# Changing an antibody Fv against a NET domain-containing protein

The target was a NET domain-containing protein from a viral metagenome: MDTQTKNPLTEEETPRPPPPPPPPIDVNKLIKKLEKEGMEKTALLNSKEIDDPNIMIHELTKIMTDGDKEFKEKTGRNMTYAEMRAAYG

The starting Fv, with each chain numbered sequentially, was: VH: EVQLQQSGTVLARPGASVKMSCEASGYAFGPNYTHWVKQRPGQGLEWIGAINVELDEISYIQKFKGKAKLTAVTSTTSVYMELSSLTNEDSAVYYCTLEPYFTGLEYWGQGTLVTVSA VL: EIVLTQSPVTLSVTPGDSVSLSCRASRDIGNDLHWFQQTSHESPRLLIKYASTLVSGIPSRFSGSGSGTDFTLSINSVETEDFGMYFCQQSLEMPLTFGGGTKLEIK

Predicted starting complex, target first:
Amino acid sequence: MDTQTKNPLTEEETPRPPPPPPPPIDVNKLIKKLEKEGMEKTALLNSKEIDDPNIMIHELTKIMTDGDKEFKEKTGRNMTYAEMRAAYG
Amino acid sequence: EVQLQQSGTVLARPGASVKMSCEASGYAFGPNYTHWVKQRPGQGLEWIGAINVELDEISYIQKFKGKAKLTAVTSTTSVYMELSSLTNEDSAVYYCTLEPYFTGLEYWGQGTLVTVSA
Amino acid sequence: EIVLTQSPVTLSVTPGDSVSLSCRASRDIGNDLHWFQQTSHESPRLLIKYASTLVSGIPSRFSGSGSGTDFTLSINSVETEDFGMYFCQQSLEMPLTFGGGTKLEIK
């Protein structure tokens, strides 16, 4: 999912006022959200009865990389190994 | 069946660098961490670091930051480790091991022996 | 980093004996503890993952137990092929760490 900001950074005049600080991010809540969504997507994927393990592995990988992208967009960093395990392990 | 093939024995002088490889074959697993482990003769196992190309992640234990450098080639399933500023303490067998989808360190290469001598 | 302490350092037994190997973590790691065997100068072999899950293809005489900080690998009726080194390893967080190992040797 691409959540590109609709940034007013155009050719317009600088200096601009500094952007407001980002809202506080509850990392644990975000990880729980990603875990729940991952389980739902995995359950849906399992219901398709995919026989090719390479296709299944690819789809599971996509769930994780999409989740990390969302995490990065909201927090400014990638998930750590421990956070990835908490969400998807 | 997943197999990891590592590059051959290296004989090096102190102060040199060595680059060794780990090539995976068989089924392609998803977000794979390739971990590197050092074992000096008659001693235990020491984790060096890991790389995951899919997640764009590289991690090292503090002792090996600046000593080890992990890289990967996106067109093949190959991961590399370079060790710099070699000393006698770097003489060891270096294993790569693959962790597919957090299923544990299930697949191991055969090891690369590095010998550093004056 | 999480320190794993294995005991005993060496365990001398006769084939057919049953044994237990201990691994203690410096802090609570839940069930994120795994066991490896290394015989001769071969690569380590994963035996048990997540404290108690036997890896496919590993003989059922191997079992694992424990959680938190105190973990045990048990071998019922040791066979001659079982002699070698045993390592515990944690995966709660990076850096991943190994215990110092227990040598299982023939008496």
């Amino acid at each position: 999912m691409d959540t590109q900001t609709k940034n007013p950074l155009t050719e317009e005049e600088t200096p601009r006022p500094p952007p407001p600080p980002p809202p506080p991010i509850d990392v644990n809540k975000l990880i729980k959200k990603l875990e729940k969504e991952g389980m739902e997507k995995t359950a849906l994927l399992n219901s398709k009865e995919i026989d090719d393990p390479n296709i299944m592995i690819h789809e599971l990988t996509k769930i994780m990389t999409d989740g990390d992208k969302e995490f990065k967009e909201k927090t400014g960093r990638n998930m750590t190994y421990a956070e990835m395990r908490a969400a998807y392990g | 069946e997943v197999q990891l093939q590592q590059s051959g024995t290296v004989l090096a002088r102190p102060g040199a660098s060595v680059k060794m490889s780990c090539e995976a074959s068989g089924y392609a697993f998803g977000p794979n961490y390739t971990h590197w482990v050092k074992q000096r003769p008659g001693q235990g196992l020491e984790w060096i670091g890991a790389i995951n190309v899919e997640l764009d992640e590289i991690s090292y234990i503090q002792k090996f930051k600046g000593k080890a450098k992990l890289t990967a080639v996106t067109s093949t399933t190959s991961v590399y480790m370079e060790l710099s500023s070699l000393t006698n303490e770097d003489s060891a067998v270096y294993y790569c091991t693959l962790e597919p989808y957090f299923t544990g360190l299930e697949y191991w290469g055969q090891g690369t022996l590095v010998t550093v001598s004056a | 980093e999480i320190v794993l302490t294995q005991s005993p350092v060496t365990l001398s037994v006769t084939p057919g004996d049953s044994v237990s190997l201990s691994c203690r973590a410096s802090r609570d790691i839940g069930n994120d503890l795994h066991w490896f065997q290394q015989t001769s100068h071969e690569s380590p072999r994963l035996l048990i993952k997540y404290a108690s899950t036997l890896v496919s293809g590993i003989p059922s005489r191997f079992s694992g137990s424990g959680s938190g900080t105190d973990f045990t690998l048990s071998i019922n009726s040791v066979e001659t092929e079982d002699f070698g080194m045993y390592f515990c390893q944690q995966s709660l967080e990076m850096p991943l760490t190994f215990g110092g190992g227990t040598k299982l040797e023939i008496k």

Nothing was assayed; all structures and effects on binding were predicted by a model.

## Mutant 1

Light-chain Ser91Ile, Glu93Ser and Leu96Tyr produced weaker predicted binding than the starting design. Ser91, in CDR-L3, had hydrogen-bonded to target Arg85 through both backbone and side chain, Leu96 had packed on target Tyr81, and Glu93 had no steady contact. The mutant could not be placed reliably, so crowding by the larger side chains was only a possible cause.

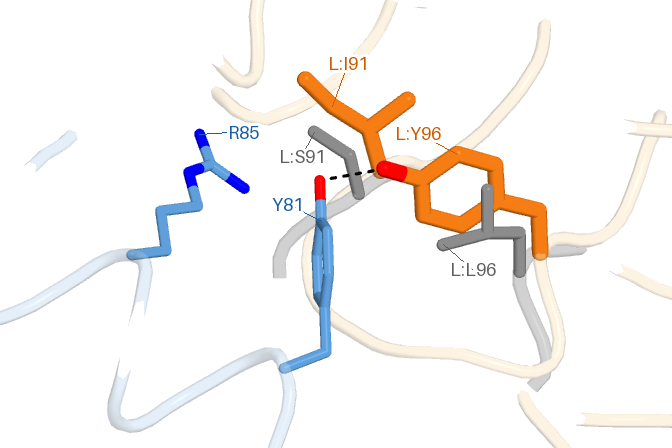
Light-chain Ser91Ile and Leu96Tyr with target Tyr81 and Arg85; in the close-ups, old side chains are gray, new ones orange and target residues blue. Dashes in these pictures mark polar contacts in a single prediction; the text goes by what most predictions agree on, which may be fewer bonds.

## Mutant 2

With heavy-chain Glu99Leu and Phe102Tyr and light-chain Leu96Arg in place, predicted binding was weaker than for the starting design. In CDR-H3, Glu99 had hydrogen-bonded to target Tyr81, which a leucine side chain cannot do, and Phe102 had covered target Met64, Tyr81, Met84, Arg85 and Gly89. No dependable pose emerged to show which change mattered.

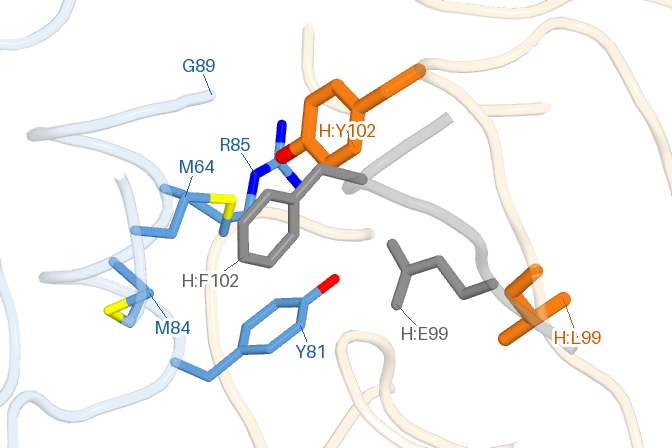
Heavy-chain Phe102Tyr and Glu99Leu with target Met64, Tyr81, Met84 and Arg85.

## Mutant 3

When heavy-chain Phe29Met, Tyr33Asp and Leu55Tyr were introduced, binding was predicted to weaken. In CDR-H1, Phe29 had grazed target Ile57 and Tyr33 had rested on target Tyr81, while Leu55 in CDR-H2 had packed on target Thr65 and Met84. The new pose was uncertain, but aspartate was plausibly a poor substitute for ring-against-ring packing.

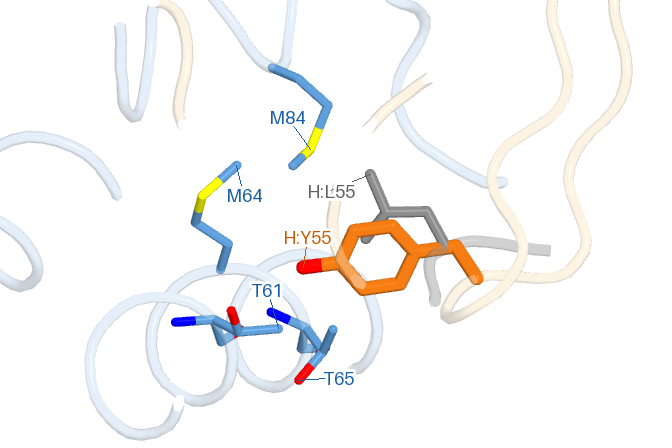
Heavy-chain Leu55Tyr with target Thr61, Met64, Thr65 and Met84.

## Mutant 4

Predicted affinity following heavy-chain Glu54Asn and Phe102Gly and light-chain Tyr50Phe turned out lower. Glu54 had touched target Thr61, and Tyr50, in CDR-L2, target Arg85. Although the model settled on no clear pose, the likeliest cost was at heavy-chain 102, where glycine removed a broadly packed ring.

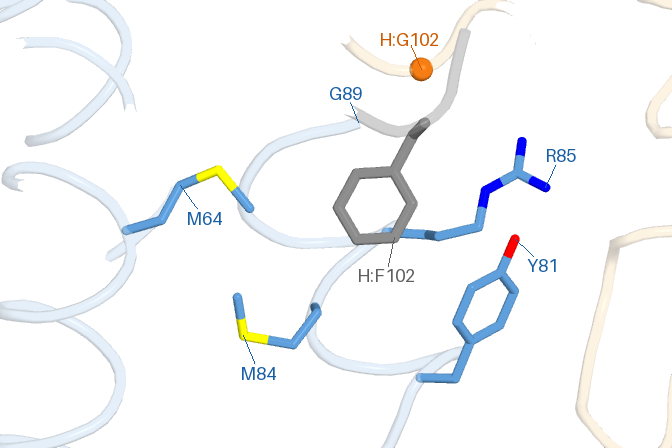
Heavy-chain Phe102Gly with target Met64, Tyr81, Met84 and Arg85.

## Mutant 5

The effect of heavy-chain Tyr33Trp and Tyr101Trp and light-chain Leu92Ile on predicted binding was roughly neutral. In a shifted pose, Trp33 still met target Tyr81, Trp101 extended its packing from target Leu60 to Thr61 and Met64, and Ile92 stayed peripheral. Possibly offsetting the wider packing, light-chain Ser91 lost its side-chain hydrogen bond to target Arg85, and heavy-chain Glu57 approached the like-charged target Asp68.

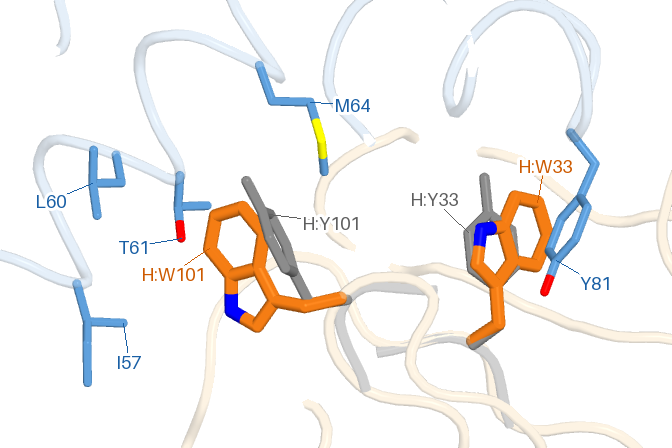
Heavy-chain Tyr101Trp and Tyr33Trp with target Leu60, Thr61, Met64 and Tyr81.

## Mutant 6

According to the structural model, heavy-chain Phe102Leu with light-chain Ser91Asn, Glu93Asp and Leu96Ser decreased binding. The set replaced the ring covering target Met64 and Met84, the hydroxyl bonded to target Arg85 and the leucine beside target Tyr81. With no trustworthy pose, these costs could not be separated.

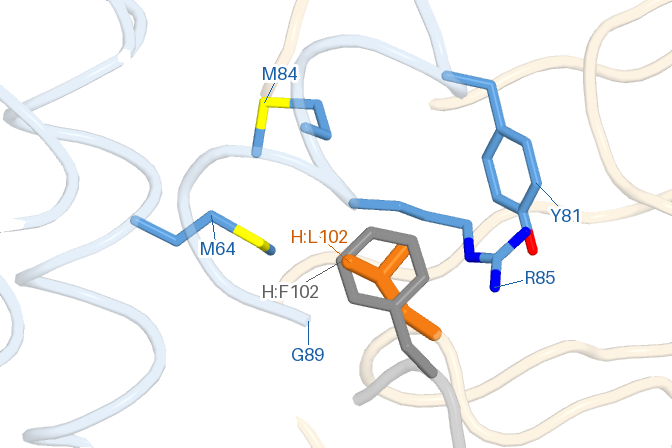
Heavy-chain Phe102Leu with target Met64, Tyr81, Met84 and Arg85.

## Mutant 7

Heavy-chain Phe29Met with light-chain Met94Phe and Leu96Gln left predicted binding essentially unaltered. The pose moved, Met29 settled against target Ile57, and Phe94 kept the packing on target Tyr81, which Gln96 now only brushed. A modest gain and loss may have cancelled.

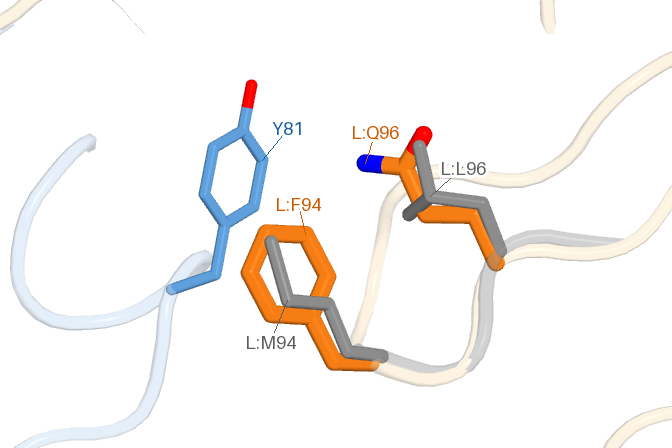
Light-chain Met94Phe and Leu96Gln with target Tyr81.

## Mutant 8

With heavy-chain Glu57Asp and light-chain Leu92Ile and Leu96Gly in place, predicted binding was about the same as for the starting design, still the best design so far. Asp57 and Gly96 both fell out of contact with target Tyr81, Ile92 remained marginal, and heavy-chain Leu55 left target Thr65. The packing of light-chain Leu96 therefore seemed dispensable.

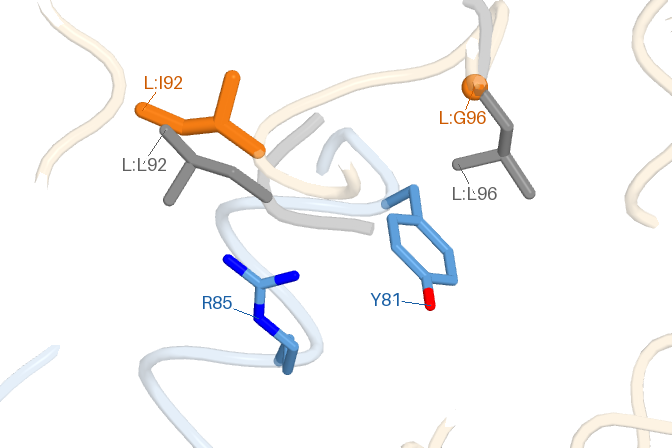
Light-chain Leu92Ile and Leu96Gly with target Tyr81 and Arg85.

## Mutant 9

When heavy-chain Glu54Lys, Leu55Asn and Glu99Asp and light-chain Met94Leu were introduced, binding was predicted to improve, making this the best design so far. The pose shifted: Lys54 lay on target Thr65 instead of Thr61, and Asn55 traded the leucine's packing for contact with target Asn78, including a backbone hydrogen bond. That polar loop plausibly suited a small amide. Leu94 stayed on target Tyr81, whereas the shorter Asp99 lost its hydrogen bond there.

Elsewhere, heavy-chain Tyr101 gained a hydrogen bond to target Thr61, heavy-chain Phe102 reached target Tyr88, and the light-chain Ser91 backbone bonded to target Tyr81. The benefit may have come from this overall reseating.

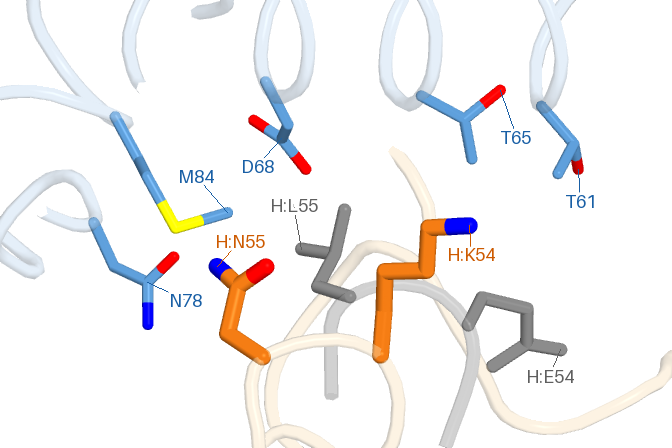
Heavy-chain Leu55Asn and Glu54Lys with target Thr61, Thr65, Asn78 and Met84.

## Mutant 10

Predicted affinity following heavy-chain Pro31Ile and Tyr101Phe turned out higher than for mutant 9, and both changes were kept. Ile31 held target Thr61 but not Met64. Phe101 gave up the tyrosine's hydrogen bonds to target Thr61 and the Ile57 backbone, and packed on target Ile57, Leu60 and Met64. This hydrophobic helix face may have preferred a plain ring, though the two changes were not tested separately.

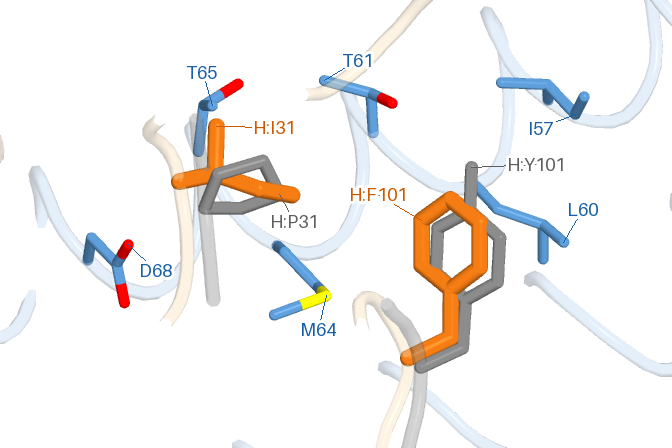
Heavy-chain Tyr101Phe and Pro31Ile with target Ile57, Leu60, Thr61 and Met64.

## Mutant 11

The effect of heavy-chain Asn55Arg and light-chain Leu94Met on predicted binding, judged against mutant 10, was a reduction. Arg55 kept the asparagine's contacts with target Asn78 and the Met79 backbone, adding packing on Met84 and a salt bridge with Asp68. Met94 stayed on target Tyr81, but the light-chain Ser91 backbone lost its bond to that residue. The contacts did not readily explain the decline; an added salt bridge was no guarantee of improvement.

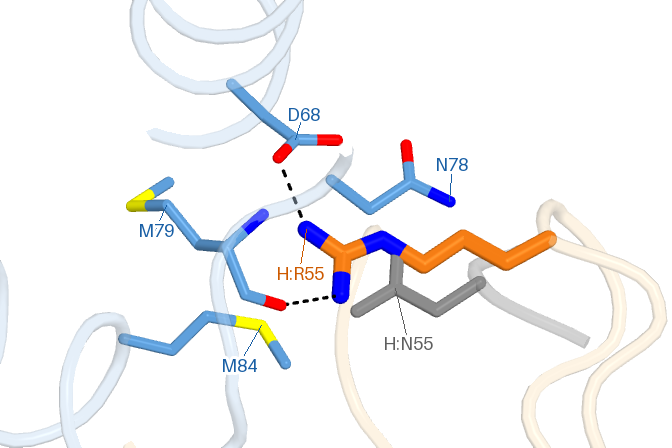
Heavy-chain Asn55Arg with target Asp68, Asn78, Met79 and Met84.

## Mutant 12

According to the structural model, heavy-chain Ile31Leu, Asn55Ser and Phe101Leu with light-chain Leu94Ile greatly decreased binding relative to mutant 10. Leu31 and Ile94 kept their partners, but Ser55 lost the hydrogen bond to the target Met79 backbone, and Leu101 held only target Leu60, releasing Ile57 and Met64. Heavy-chain Phe102 also left target Tyr88. The smaller side chains probably filled the interface less well.

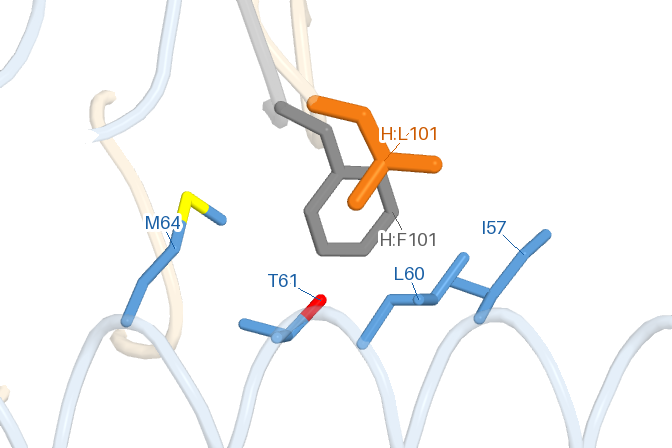
Heavy-chain Phe101Leu with target Ile57, Leu60 and Met64.

## Mutant 13

Heavy-chain Asp99Arg, Pro100Ile and Phe102Tyr produced tighter predicted binding than mutant 10, and all were carried forward. The CDR-H3 rings took new partners. Tyr102 packed on target Gly38, Thr42, Leu60, Ile63, Met64 and Tyr88, with a backbone-to-backbone hydrogen bond to Tyr88. Heavy-chain Phe101 left target Ile57 and Leu60 for Met84, Arg85 and Tyr88, much of the surface Phe102 had covered.

Ile100 had no steady contact, and Arg99 sat near the like-charged target Arg85. Removing proline may have let the loop fit its rings between the target's helices. Phe102Tyr had also been in the weaker mutant 2, so its value probably depended on its neighbours.

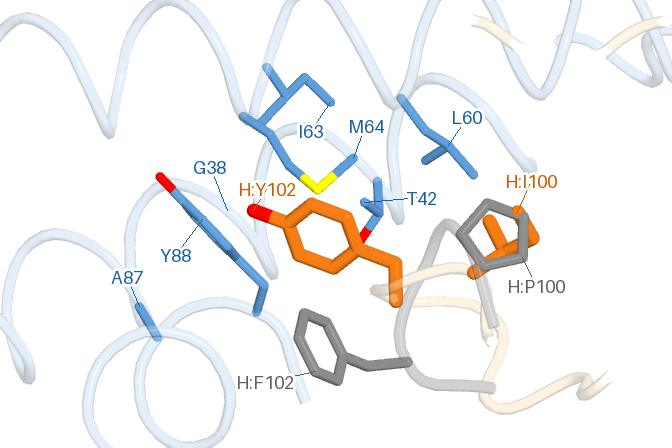
Heavy-chain Phe102Tyr and Pro100Ile with target Thr42, Leu60, Ile63, Met64 and Tyr88.

## Mutant 14

With heavy-chain Ile58Val, Ser59Ala and Tyr102Ser and light-chain Leu92Tyr in place, predicted binding was much weaker than for mutant 13. Heavy-chain 58 and 59 lay off the interface, and light-chain 92 lost only glancing contacts. In a shifted pose, Ser102 preserved the backbone bond to target Tyr88 but none of the ring's packing, the most probable source of the drop.

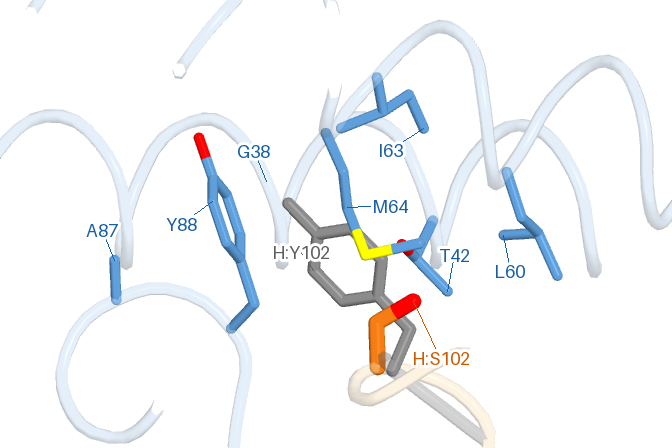
Heavy-chain Tyr102Ser with target Thr42, Leu60, Ile63, Met64 and Tyr88.

## Mutant 15

When heavy-chain Phe101Thr and light-chain Pro95Ile were introduced into mutant 13, binding was predicted to weaken sharply. The mutant's placement was unreliable. Threonine was probably too small and polar to replace the ring on target Met64, Met84, Arg85 and Tyr88, although Pro95, without steady contacts of its own, may have shaped CDR-L3.

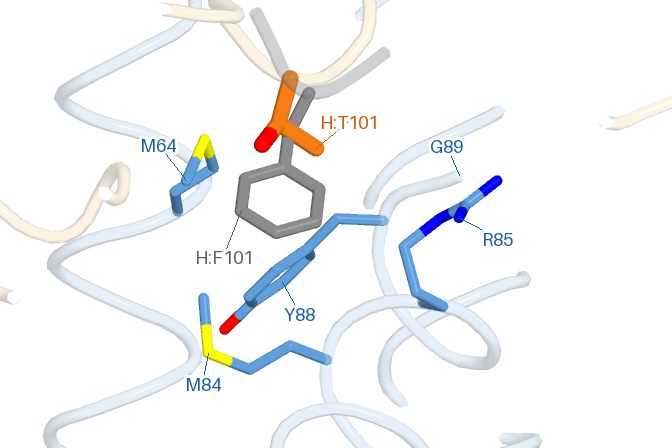
Heavy-chain Phe101Thr with target Met64, Met84, Arg85 and Tyr88.

## Mutant 16

Predicted affinity following heavy-chain Tyr33Arg and Ser59Asn turned out lower than for mutant 13. Tyr33 had packed on target Tyr81 and Met84, whereas Arg33 retained only Tyr81. Since heavy-chain 59 stayed clear of the target, the likelier cause was replacing a ring with a flexible, charged side chain on this largely hydrophobic patch.

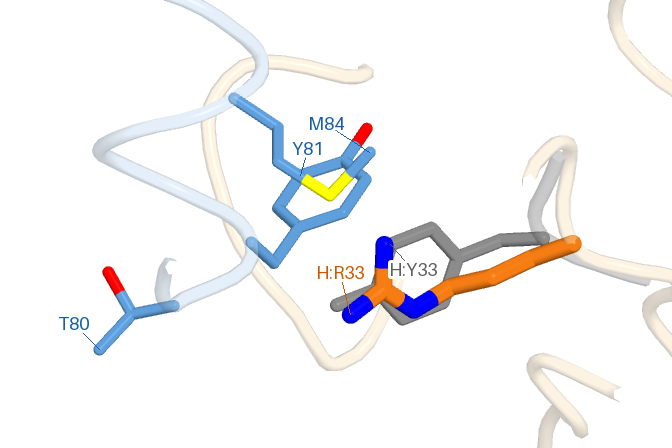
Heavy-chain Tyr33Arg with target Thr80, Tyr81 and Met84.

## Mutant 17

The effect of heavy-chain Tyr33Trp and Phe101Leu and light-chain Glu93Trp on predicted binding, judged against mutant 13, was a large reduction. Trp33 lost target Met84, Leu101 lost target Arg85, and heavy-chain Tyr102 slipped off target Thr42, while Trp93 gained packing on target Ala82. Tryptophan at 33 had been tolerated in mutant 5, whereas Phe101Leu had accompanied another steep fall in mutant 12, making the leucine the stronger suspect.

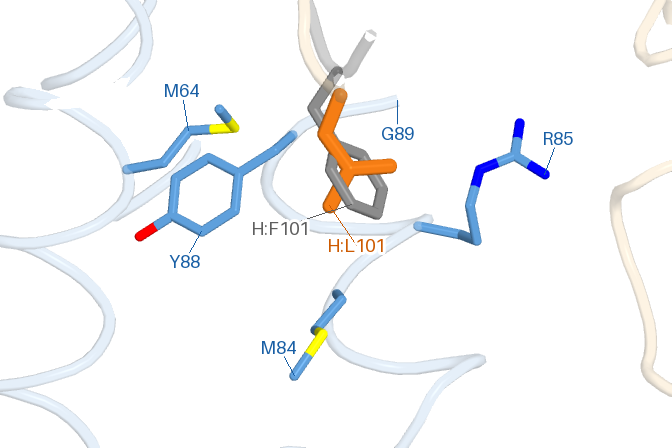
Heavy-chain Phe101Leu with target Met64, Met84, Arg85 and Tyr88.

## Mutant 18

According to the structural model, heavy-chain Glu106Gln with light-chain Tyr50Asn and Ser91Ala increased binding over mutant 13, and these changes were kept. Ala91 lacked the serine's side-chain bond to target Arg85 but retained the backbone bonds to Tyr81 and Arg85. Asn50 shed faint contacts, and heavy-chain 106 had no steady contact before or after.

The gain may have been indirect: heavy-chain Tyr27 picked up packing on target His58 and a backbone hydrogen bond to Thr61, and heavy-chain Arg99 now packed on target Arg85.

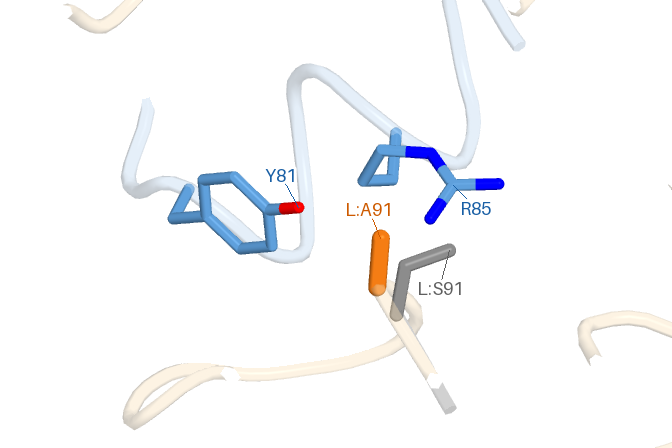
Light-chain Ser91Ala with target Tyr81 and Arg85.

## What the target wanted from a binder

Mutant 18 was the best design overall, with a confidently modelled interface and far better predicted binding than the start: VH: EVQLQQSGTVLARPGASVKMSCEASGYAFGINYTHWVKQRPGQGLEWIGAINVKNDEISYIQKFKGKAKLTAVTSTTSVYMELSSLTNEDSAVYYCTLRIFYTGLQYWGQGTLVTVSA VL: EIVLTQSPVTLSVTPGDSVSLSCRASRDIGNDLHWFQQTSHESPRLLIKNASTLVSGIPSRFSGSGSGTDFTLSINSVETEDFGMYFCQQALELPLTFGGGTKLEIK

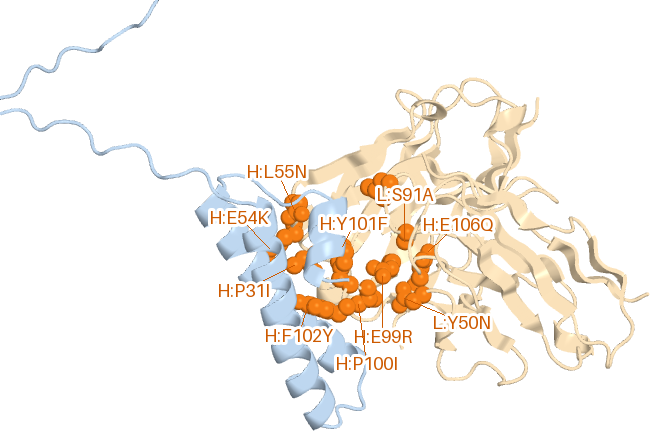
The final complex, with the target pale blue, the binder pale orange and side chains that differ from the start as orange spheres.

The predictions favored two aromatic rings in CDR-H3: heavy-chain Phe101 on target Met64, Met84, Arg85 and Tyr88, and heavy-chain Tyr102 among target Gly38, Thr42, Leu60, Ile63, Met64 and Tyr88. That arrangement arrived together with heavy-chain Arg99 and Ile100.

Around this core, they favored ring or aliphatic packing, with heavy-chain Tyr33 and light-chain Leu94 on target Tyr81, and heavy-chain Tyr27, Ile31 and Ile100 along the target helix from Ile57 to Met64. Polar contacts came from heavy-chain Asn55 at target Asn78, a salt bridge from light-chain Asp32 to target Arg85, and the backbone of light-chain 91, where a small side chain sufficed.

The predictions disfavored mutants with non-aromatic residues at heavy-chain 101 or 102, a charge at heavy-chain 33, or side chains larger than serine at light-chain 91. Arginine, serine and tyrosine at heavy-chain 55 also appeared only in weaker mutants. Because every mutant combined several changes, each preference remained an inference.